# Side-chain changes in a minibinder modeled against a Devosiaceae GrpB family protein

The target was a GrpB family protein from Devosiaceae.

Target sequence: MNDGVILADYDPAWARRFTIEQDRLRAVLEPEPLTIAHIGSTAIIGLAAKPVIDILIHVADRAQALASIPAVEALGYANVPNYVDPHRVVLIKRRADGERTHHVHVHSDADEVRRHLMFRDRLRTDPVALADYAALKRDLAQRFPADRAAYSKHKTAFIDAMVLGMGGPARKTPWNP

Starting binder sequence: DLEKEYKEIKDKYQQAYYEKGVGGDDLDSDFYYLEDLSDKKDKEDLKELSKEYLEIFEKYESQ

Modelled complex:
Amino acid sequence: MNDGVILADYDPAWARRFTIEQDRLRAVLEPEPLTIAHIGSTAIIGLAAKPVIDILIHVADRAQALASIPAVEALGYANVPNYVDPHRVVLIKRRADGERTHHVHVHSDADEVRRHLMFRDRLRTDPVALADYAALKRDLAQRFPADRAAYSKHKTAFIDAMVLGMGGPARKTPWNP
Amino acid sequence: DLEKEYKEIKDKYQQAYYEKGVGGDDLDSDFYYLEDLSDKKDKEDLKELSKEYLEIFEKYESQ
Repeated sequence: MNDGVILADYDPAWARRFTIEQDRLRAVLEPEPLTIAHIGSTAIIGLAAKPVIDILIHVADRAQALASIPAVEALGYANVPNYVDPHRVVLIKRRADGERTHHVHVHSDADEVRRHLMFRDRLRTDPVALADYAALKRDLAQRFPADRAAYSKHKTAFIDAMVLGMGGPARKTPWNP
Repeated sequence: DLEKEYKEIKDKYQQAYYEKGVGGDDLDSDFYYLEDLSDKKDKEDLKELSKEYLEIFEKYESQ
């Protein structure tokens, strides 16, 4: 067994799973977040992805992000420390067999929220960009089949260049040499 | 002088995470966190570094 990328064909159920979880999150979060958005590859129709639903929650500040943890945990998530970006809280929901089903990203930095949404929206609306990204992932999986770190580094460079090319903010965290 | 210390530890921490692929792909569902690392030594080394970073971060934010 290796740490290679395992991708499933696009499944329309991913959007429905997001909507269900979005409703659950809205019901428990106080104060109400600025936005709850479907992000990542499962948010893009036709893109093969690991079948984990990534959810972005935008809140006003770090105190609100930290305060959200017990409410999200009550829905079955476990908080994961993310020391790379202290303005982001990450929580993971798993099935009984240990497989991840959802990632929740609570962001208090509006520029990071913009980066997530700009990337998602470009792939949703530009089939050439989508094809380029899909081809990149395939190429990187061939080049780095057992090296998740190298795979991630090169993918991040493509993502950051796309966001910057659209006039979006530079990455404030690692991967910006 | 605290600002210099903060910038140095932040760069060191970010570079170490970057080298292991942790946190680098967080705009796509394939991103990886510290607990995704299979190498126990790498995981322990990053935990110690992150503790050091957070201590300095908290001092910097409190000024």

All structures and binding outcomes described here were predicted by computation, and none was measured.

## The second helix and the central loop

The verdict on Gln15Asn/Leu54Phe was improved predicted binding, and this mutant replaced the starting design as the incumbent. Leu54, in the binder's second helix, had made no steady contact, whereas Phe54 packed against target Asn82, Tyr83 and Pro86. The larger ring probably reached a surface that leucine could not. Position 15, in the first helix, had no steady partner before or after.

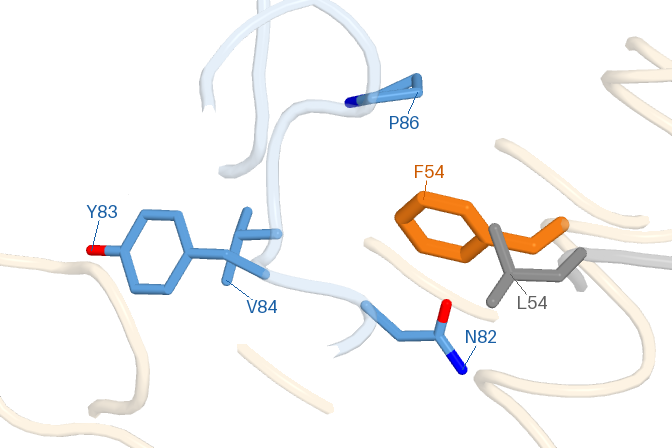
Leu54Phe beside target Asn82, Tyr83, Val84 and Pro86, with the old side chain gray, the new one orange and target residues blue. In every panel, a dashed line is a polar contact in that particular model; some don't hold up in repeat predictions, and the text doesn't count them.

The modeled complex suggested that Glu19Lys/Phe31Val left binding about the same, so the incumbent stayed. In the loop between the binder's helices, Val31 kept the packing of Phe31 on target Val90, Ile92 and His103 but lost Tyr83 and His105. New contacts, including those of binder Ser50 with target Asn82, may have compensated. Neither residue at position 19 steadily engaged the target.

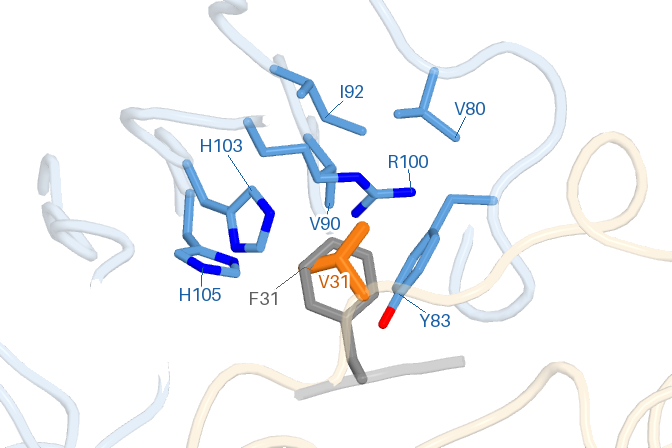
Phe31Val among target Tyr83, Val90, Ile92, His103 and His105.

Asp26Trp/Asp36Tyr produced weaker predicted binding. In the incumbent's loop, Asp26 formed a salt bridge with target Arg115, and Asp36 paired with Arg100 and Arg148. The mutant could not be placed reliably, so its contacts were unknown, but neutral aromatic rings were plausibly poor substitutes for acids facing arginines.

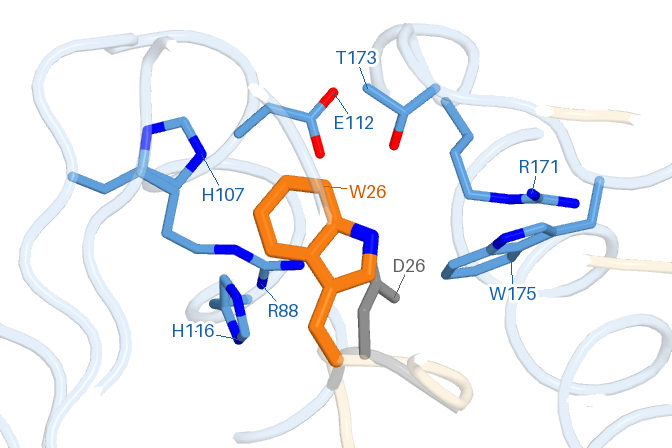
Asp26Trp near target Arg88, Glu112, His116 and Arg171.

For Asp25Tyr/Phe54Asn, the verdict was reduced predicted binding. Again, no dependable bound arrangement emerged. Loop residue Asp25 had lacked a steady partner, making removal of the Phe54 ring from target Asn82, Tyr83 and Pro86 the more evident cost, although the added bulk of Tyr25 could also have interfered.

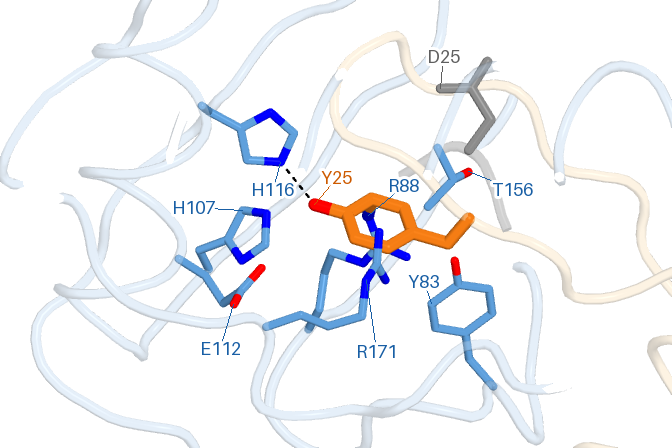
Asp25Tyr near target Tyr83, Arg88, Thr156 and Arg171.

Modeling suggested that Asp11Leu/Gly24Val/Asp26Glu/Tyr33Thr tightened binding, and all four changes were carried forward. In the loop, Gly24 had only grazed the target, whereas Val24 packed on its Ser152, Lys153 and Thr156. The longer Glu26 kept the salt bridge to target Arg115 and also reached Arg88 and Arg171, despite lying near the like-charged Glu112. These gains may have outweighed the reduced packing of Thr33, which held target Val80 but lost Tyr83 and Ile92. Position 11, in the first helix, remained without steady contact.

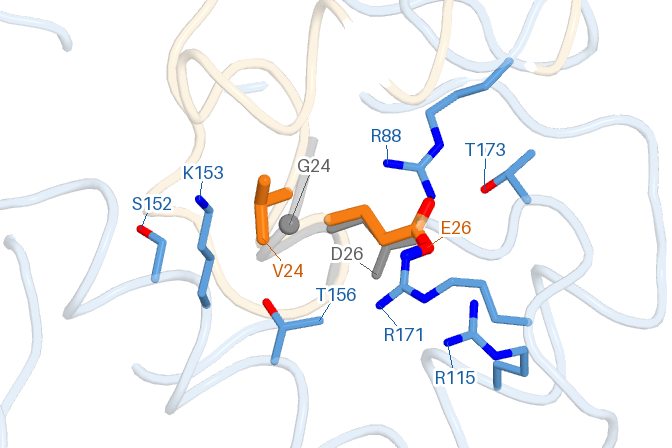
Asp26Glu and Gly24Val with target Arg88, Arg115, Ser152, Lys153, Thr156 and Arg171.

## Helix aromatics and loop residues 27 and 28

What Tyr13Leu/Phe57Leu produced in the model was weaker binding. In the first helix, Leu13 still packed on target Val84 but, lacking a hydroxyl, lost the hydrogen bond to the Asn82 backbone. In the second, Leu57 retained target Pro86 but not Arg62 or His87. Binder Tyr53 and Phe54 also came off Pro86, suggesting that the whole aromatic cluster had loosened.

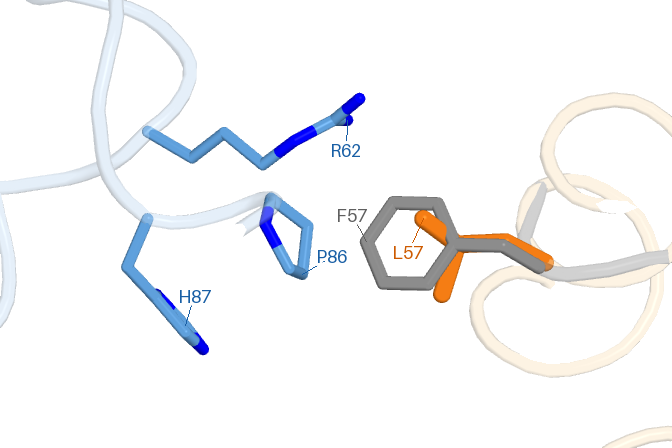
Phe57Leu beside target Arg62, Pro86 and His87.

The verdict on Leu27Trp/Glu58Gln was a predicted loss of affinity. Leu27 had packed on target Arg115, His116 and Ile159. Trp27 left Arg115 and spread onto Ile39, Gly40, Phe119 and Arg120, but binder Asp30 lost its salt bridge to target Arg148, perhaps because the bulky ring displaced the loop. In the second helix, neutral Gln58 gave up the salt bridge to target Arg62, which could also have explained the decline.

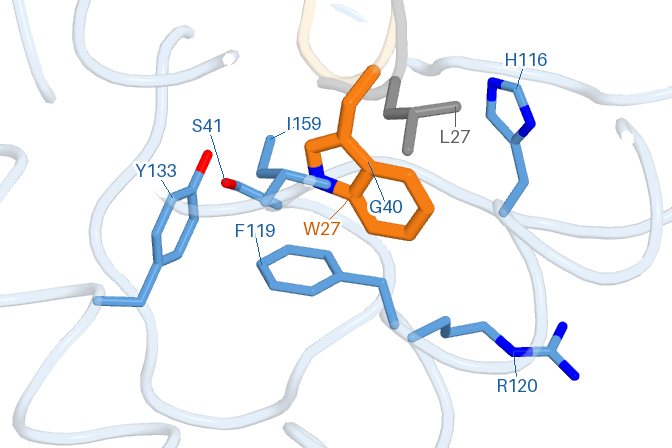
Leu27Trp among target Gly40, His116, Phe119, Arg120 and Ile159.

The modeled complex indicated that Lys10Gly/Glu58Leu loosened binding. Leu58 likewise could not pair with target Arg62, consistent with a preference for an acid there. Lys10 had only brushed target Lys172, and Gly10 made no steady contact, though glycine may have made the first helix less stable.

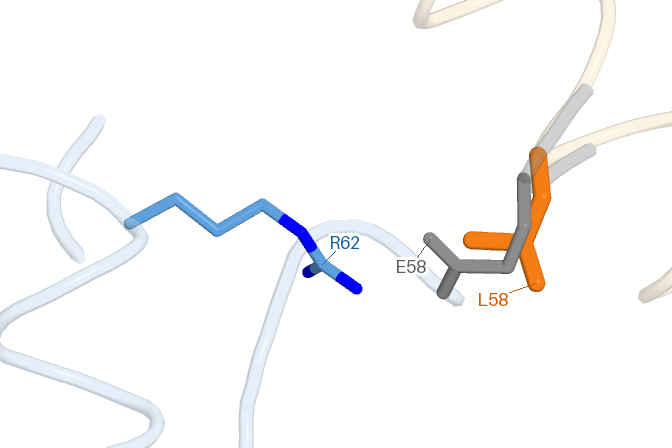
Glu58Leu opposite target Arg62.

Asp28Asn/Phe54Gln gave weaker computed binding. Loop residue Asp28 had packed on target Gly40, Ser41, Phe119 and Tyr133, hydrogen bonding to the side chain and backbone of Ser41 as well as to Tyr133 and Lys155. Asn28 kept only hydrogen bonds to Tyr133 and Lys155, suggesting that an amide suited this site less well than a carboxylate. Gln54 also lost the ring's packing on target Asn82 and Pro86.

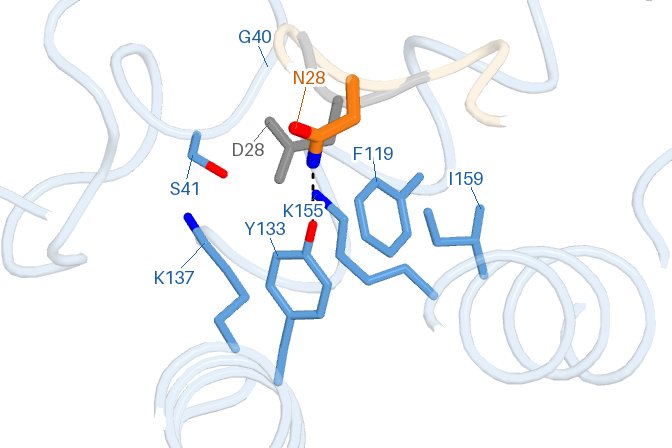
Asp28Asn among target Gly40, Ser41, Phe119, Tyr133 and Lys155.

For Tyr18Phe/Phe57Ile, the computed verdict was reduced binding. Phe18, in the first helix, still lay against target Lys153 and Trp175 but lost Pro177 and the backbone hydrogen bond to Lys153. Ile57 packed only on target Pro86, apparently unable to cover Arg62 and His87 as the flat ring had.

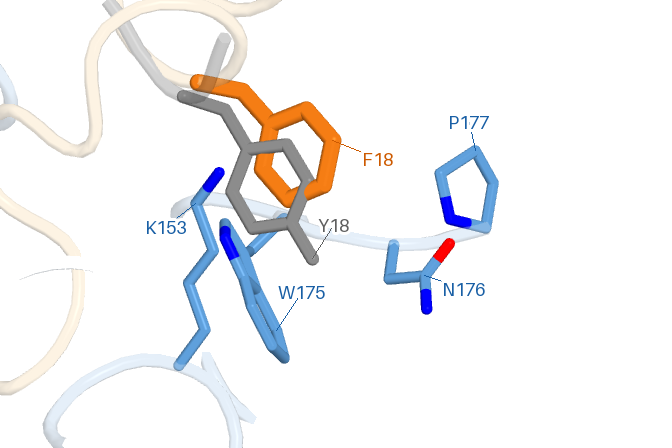
Tyr18Phe beside target Lys153, Trp175 and Pro177.

## The loop against the target's strands and basic residues

The model suggested that Ser29Gly/Phe31Leu strengthened binding, and this mutant became the incumbent. Ser29 had hydrogen bonded to target Asp54, whereas Gly29 bonded through its backbone to His103. Leu31 preserved the packing on target Tyr83, Val90, Ile92, His103 and His105, though it lost a backbone hydrogen bond to Arg148. Backbone hydrogen bonds also appeared from binder Glu19 to target Lys153 and from Gly23 to target Tyr83. The smaller residues may together have let the loop settle more favorably.

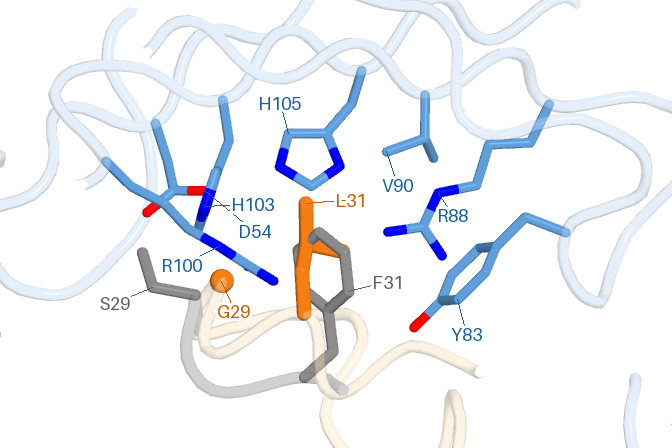
Phe31Leu and Ser29Gly with target Asp54, Tyr83, Val90, His103 and His105.

What Tyr32Ala/Glu58Asp produced was lower predicted affinity. The direct contacts did not explain this: Ala32 kept its backbone hydrogen bond to target Tyr83 and its packing on Arg148 and Ala149, and Asp58 still paired with Arg62. The effect may have been indirect, since binder Asp30 lost its salt bridge to target Arg148 and its hydrogen bond to Ser152.

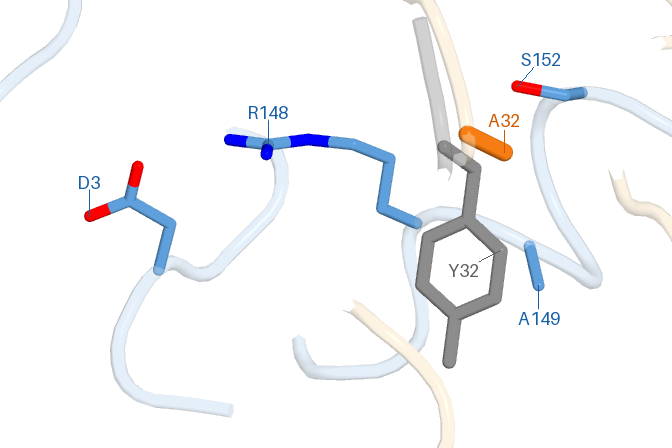
Tyr32Ala near target Asp3, Arg148, Ala149 and Ser152.

The verdict on Glu19Ala/Asp25Pro/Asp30Asn/Asp36Pro was greatly reduced predicted binding. No trustworthy placement was obtained. In the incumbent, Asp25 paired with target Lys155, Asp30 with Lys50 and Arg148, and Asp36 with Arg100 and Arg148, while Glu19 bonded through its backbone to Lys153. The mutant removed much of the charge complementing this basic surface, and the prolines may also have distorted the loop.

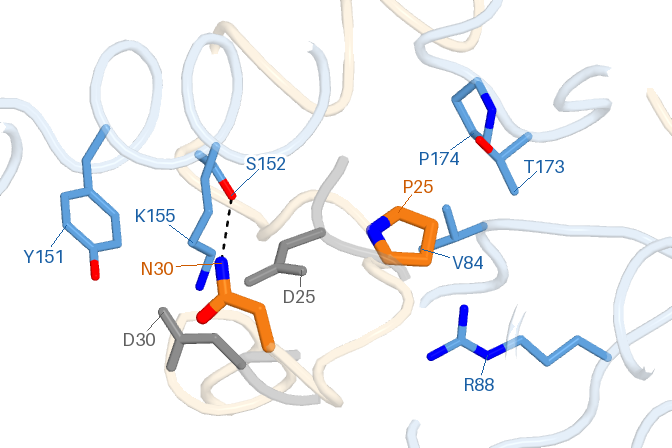
Asp30Asn and Asp25Pro near target Arg88, Tyr151, Ser152 and Lys155.

According to the modeled complex, Leu11Ile/Leu31Phe weakened binding. Phe31 packed on the same target residues as Leu31 and regained the backbone hydrogen bond to Arg148, while Ile11 scarcely reached target Asn176. Neither contact pattern explained the decline, although binder Glu19, Val24 and Asp30 lost backbone hydrogen bonds, hinting at a shifted loop.

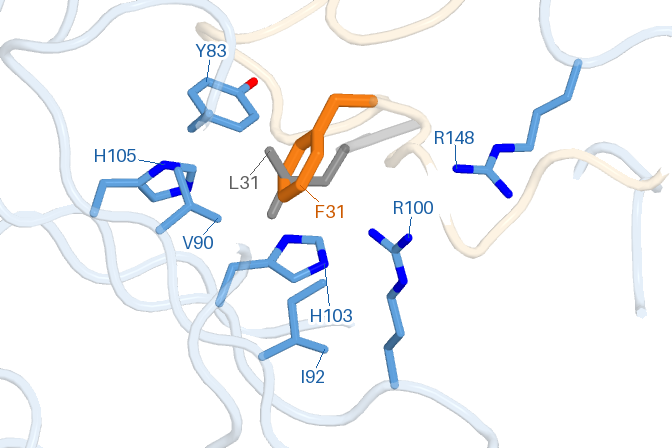
Leu31Phe among target Tyr83, Val90, Ile92, His103 and His105.

## The flanking helices and their loop neighbors

Tyr18Asp/Asp36Asn produced weaker binding in the prediction. Asp18 still touched target Trp175 but lost the packing and backbone hydrogen bond that Tyr18 had made with Lys153. Asn36 was left only glancing target Arg100 and Arg148, former salt-bridge partners of Asp36. Loss of either the ring or the charge could have been responsible.

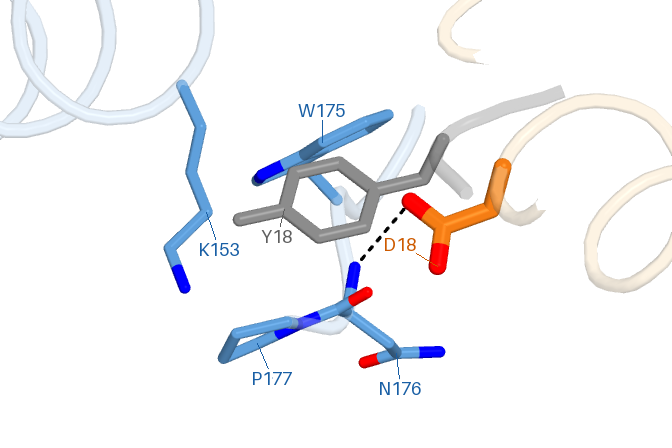
Tyr18Asp beside target Lys153, Trp175 and Pro177.

The predicted verdict on Tyr13Val/Asp28Thr was reduced binding. Val13 made little contact and could not replace the hydrogen bonds from Tyr13 to the backbone of target Asn82 and Val84. Thr28 packed on target Tyr133 and Ile159 and hydrogen bonded to Lys155, but lost the hydrogen bonds to Ser41 and Tyr133 and the salt bridges to Lys137 and Lys155. As with asparagine, a neutral residue appeared unable to satisfy this site.

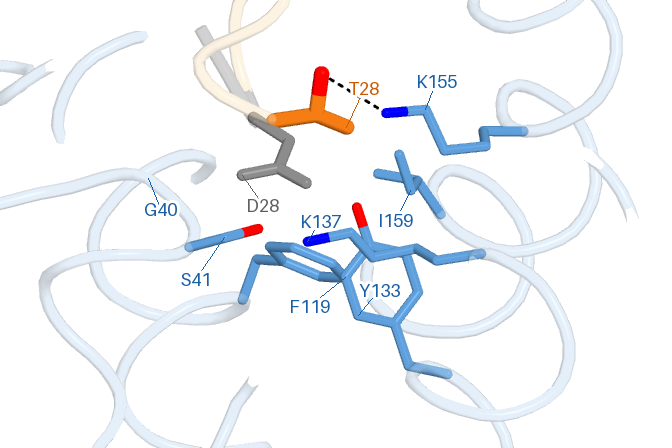
Asp28Thr among target Ser41, Tyr133, Lys137, Lys155 and Ile159.

Modeling indicated that Glu26Tyr/Asp28Glu/Tyr53Phe/Phe54Lys loosened binding sharply. Glu28 preserved the hydrogen bonds and salt bridges of Asp28, so the cost probably lay elsewhere. Tyr26 packed on target Arg88 but could not form a salt bridge. In the second helix, Phe53 left target Pro86 and Lys54 had no steady partner, eroding the aromatic cluster.

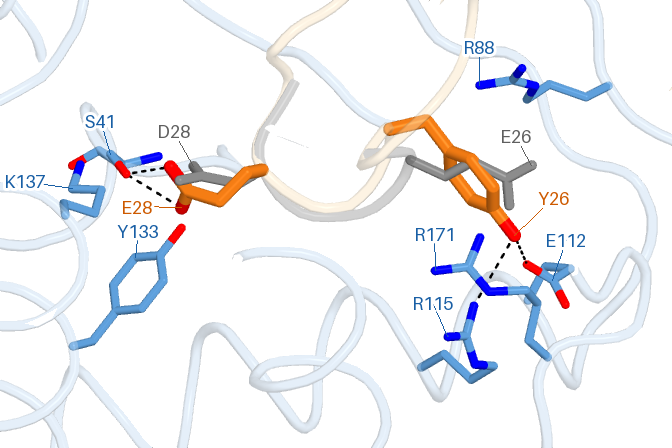
Asp28Glu and Glu26Tyr with target Ser41, Arg88, Tyr133 and Lys137.

What Tyr53Ile/Phe57Leu produced was much weaker predicted binding. Ile53 lost the packing of Tyr53 on target Pro86, and Leu57 kept Arg62 and Pro86 but not His87. Binder Tyr18 also disengaged from target Lys153. Smaller aliphatic side chains seemed unable to hold the second helix against the target's loop as the rings had.

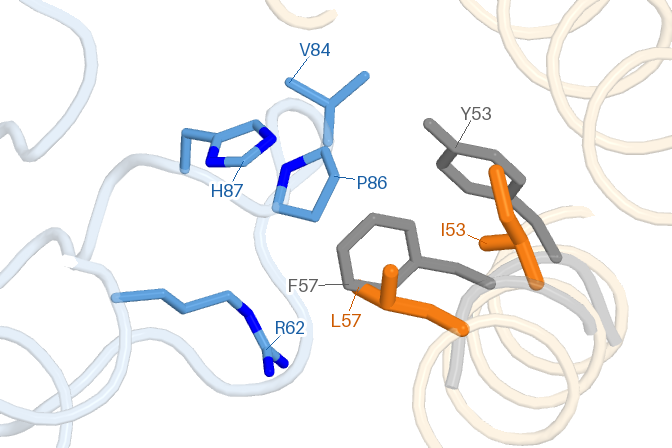
Phe57Leu and Tyr53Ile near target Arg62, Val84, Pro86 and His87.

The verdict on Gln14His/Tyr32Arg was improved predicted binding, and both changes were retained. In the first helix, Gln14 had packed only on target Thr173, whereas the His14 ring also met Val84, Pro174 and Trp175. Arg32 preserved the contacts of Tyr32 with target Tyr83, Arg148 and Ala149 and added a salt bridge to Asp3. These gains apparently outweighed its proximity to the like-charged Arg148.

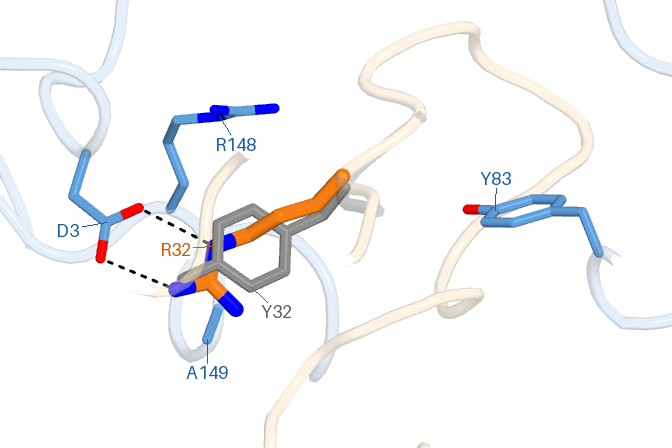
Tyr32Arg with target Asp3, Tyr83, Arg148 and Ala149.

## The resulting interface

The Gln14His/Tyr32Arg mutant was the best design overall, with a confidently modeled interface and far better predicted binding than the start. It also carried Asp11Leu, Gln15Asn, Gly24Val, Asp26Glu, Ser29Gly, Phe31Leu, Tyr33Thr and Leu54Phe.

Final binder sequence: DLEKEYKEIKLKYHNAYYEKGVGVDELDGDLRTLEDLSDKKDKEDLKELSKEYFEIFEKYESQ

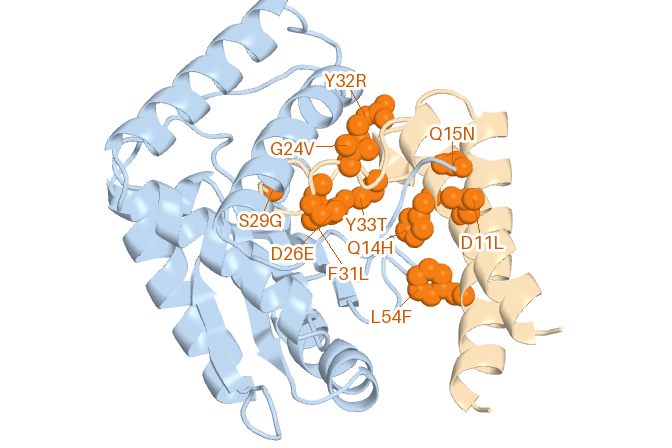
The whole final complex, with the target pale blue, the binder pale orange and side chains differing from the start shown as orange spheres.

Because every mutant combined changes, preferences at single positions remained inferences. The predictions favored an acidic binder loop: Asp28 in the target site formed by Ser41, Tyr133, Lys137 and Lys155, Glu26 facing Arg88, Asp25 facing Lys155, and Asp30 and Asp36 engaging Lys50, Arg100 and Arg148. Among these acids they favored moderately sized hydrophobic residues, with Val24 on target Ser152 and Lys153, Leu27 on His116 and Ile159, and Leu31 on the strands. Glycine suited position 29, and Arg32 could reach target Asp3.

On the binder's helices, the predictions favored rings: Tyr13 at the target backbone around Val84, His14 and Tyr18 against Trp175, and Tyr53, Phe54 and Phe57 around Pro86, with Glu58 pairing with Arg62. They disfavored mutants that neutralized these acids, put tryptophan or proline into the loop, or replaced the helix aromatics with aliphatic or polar side chains.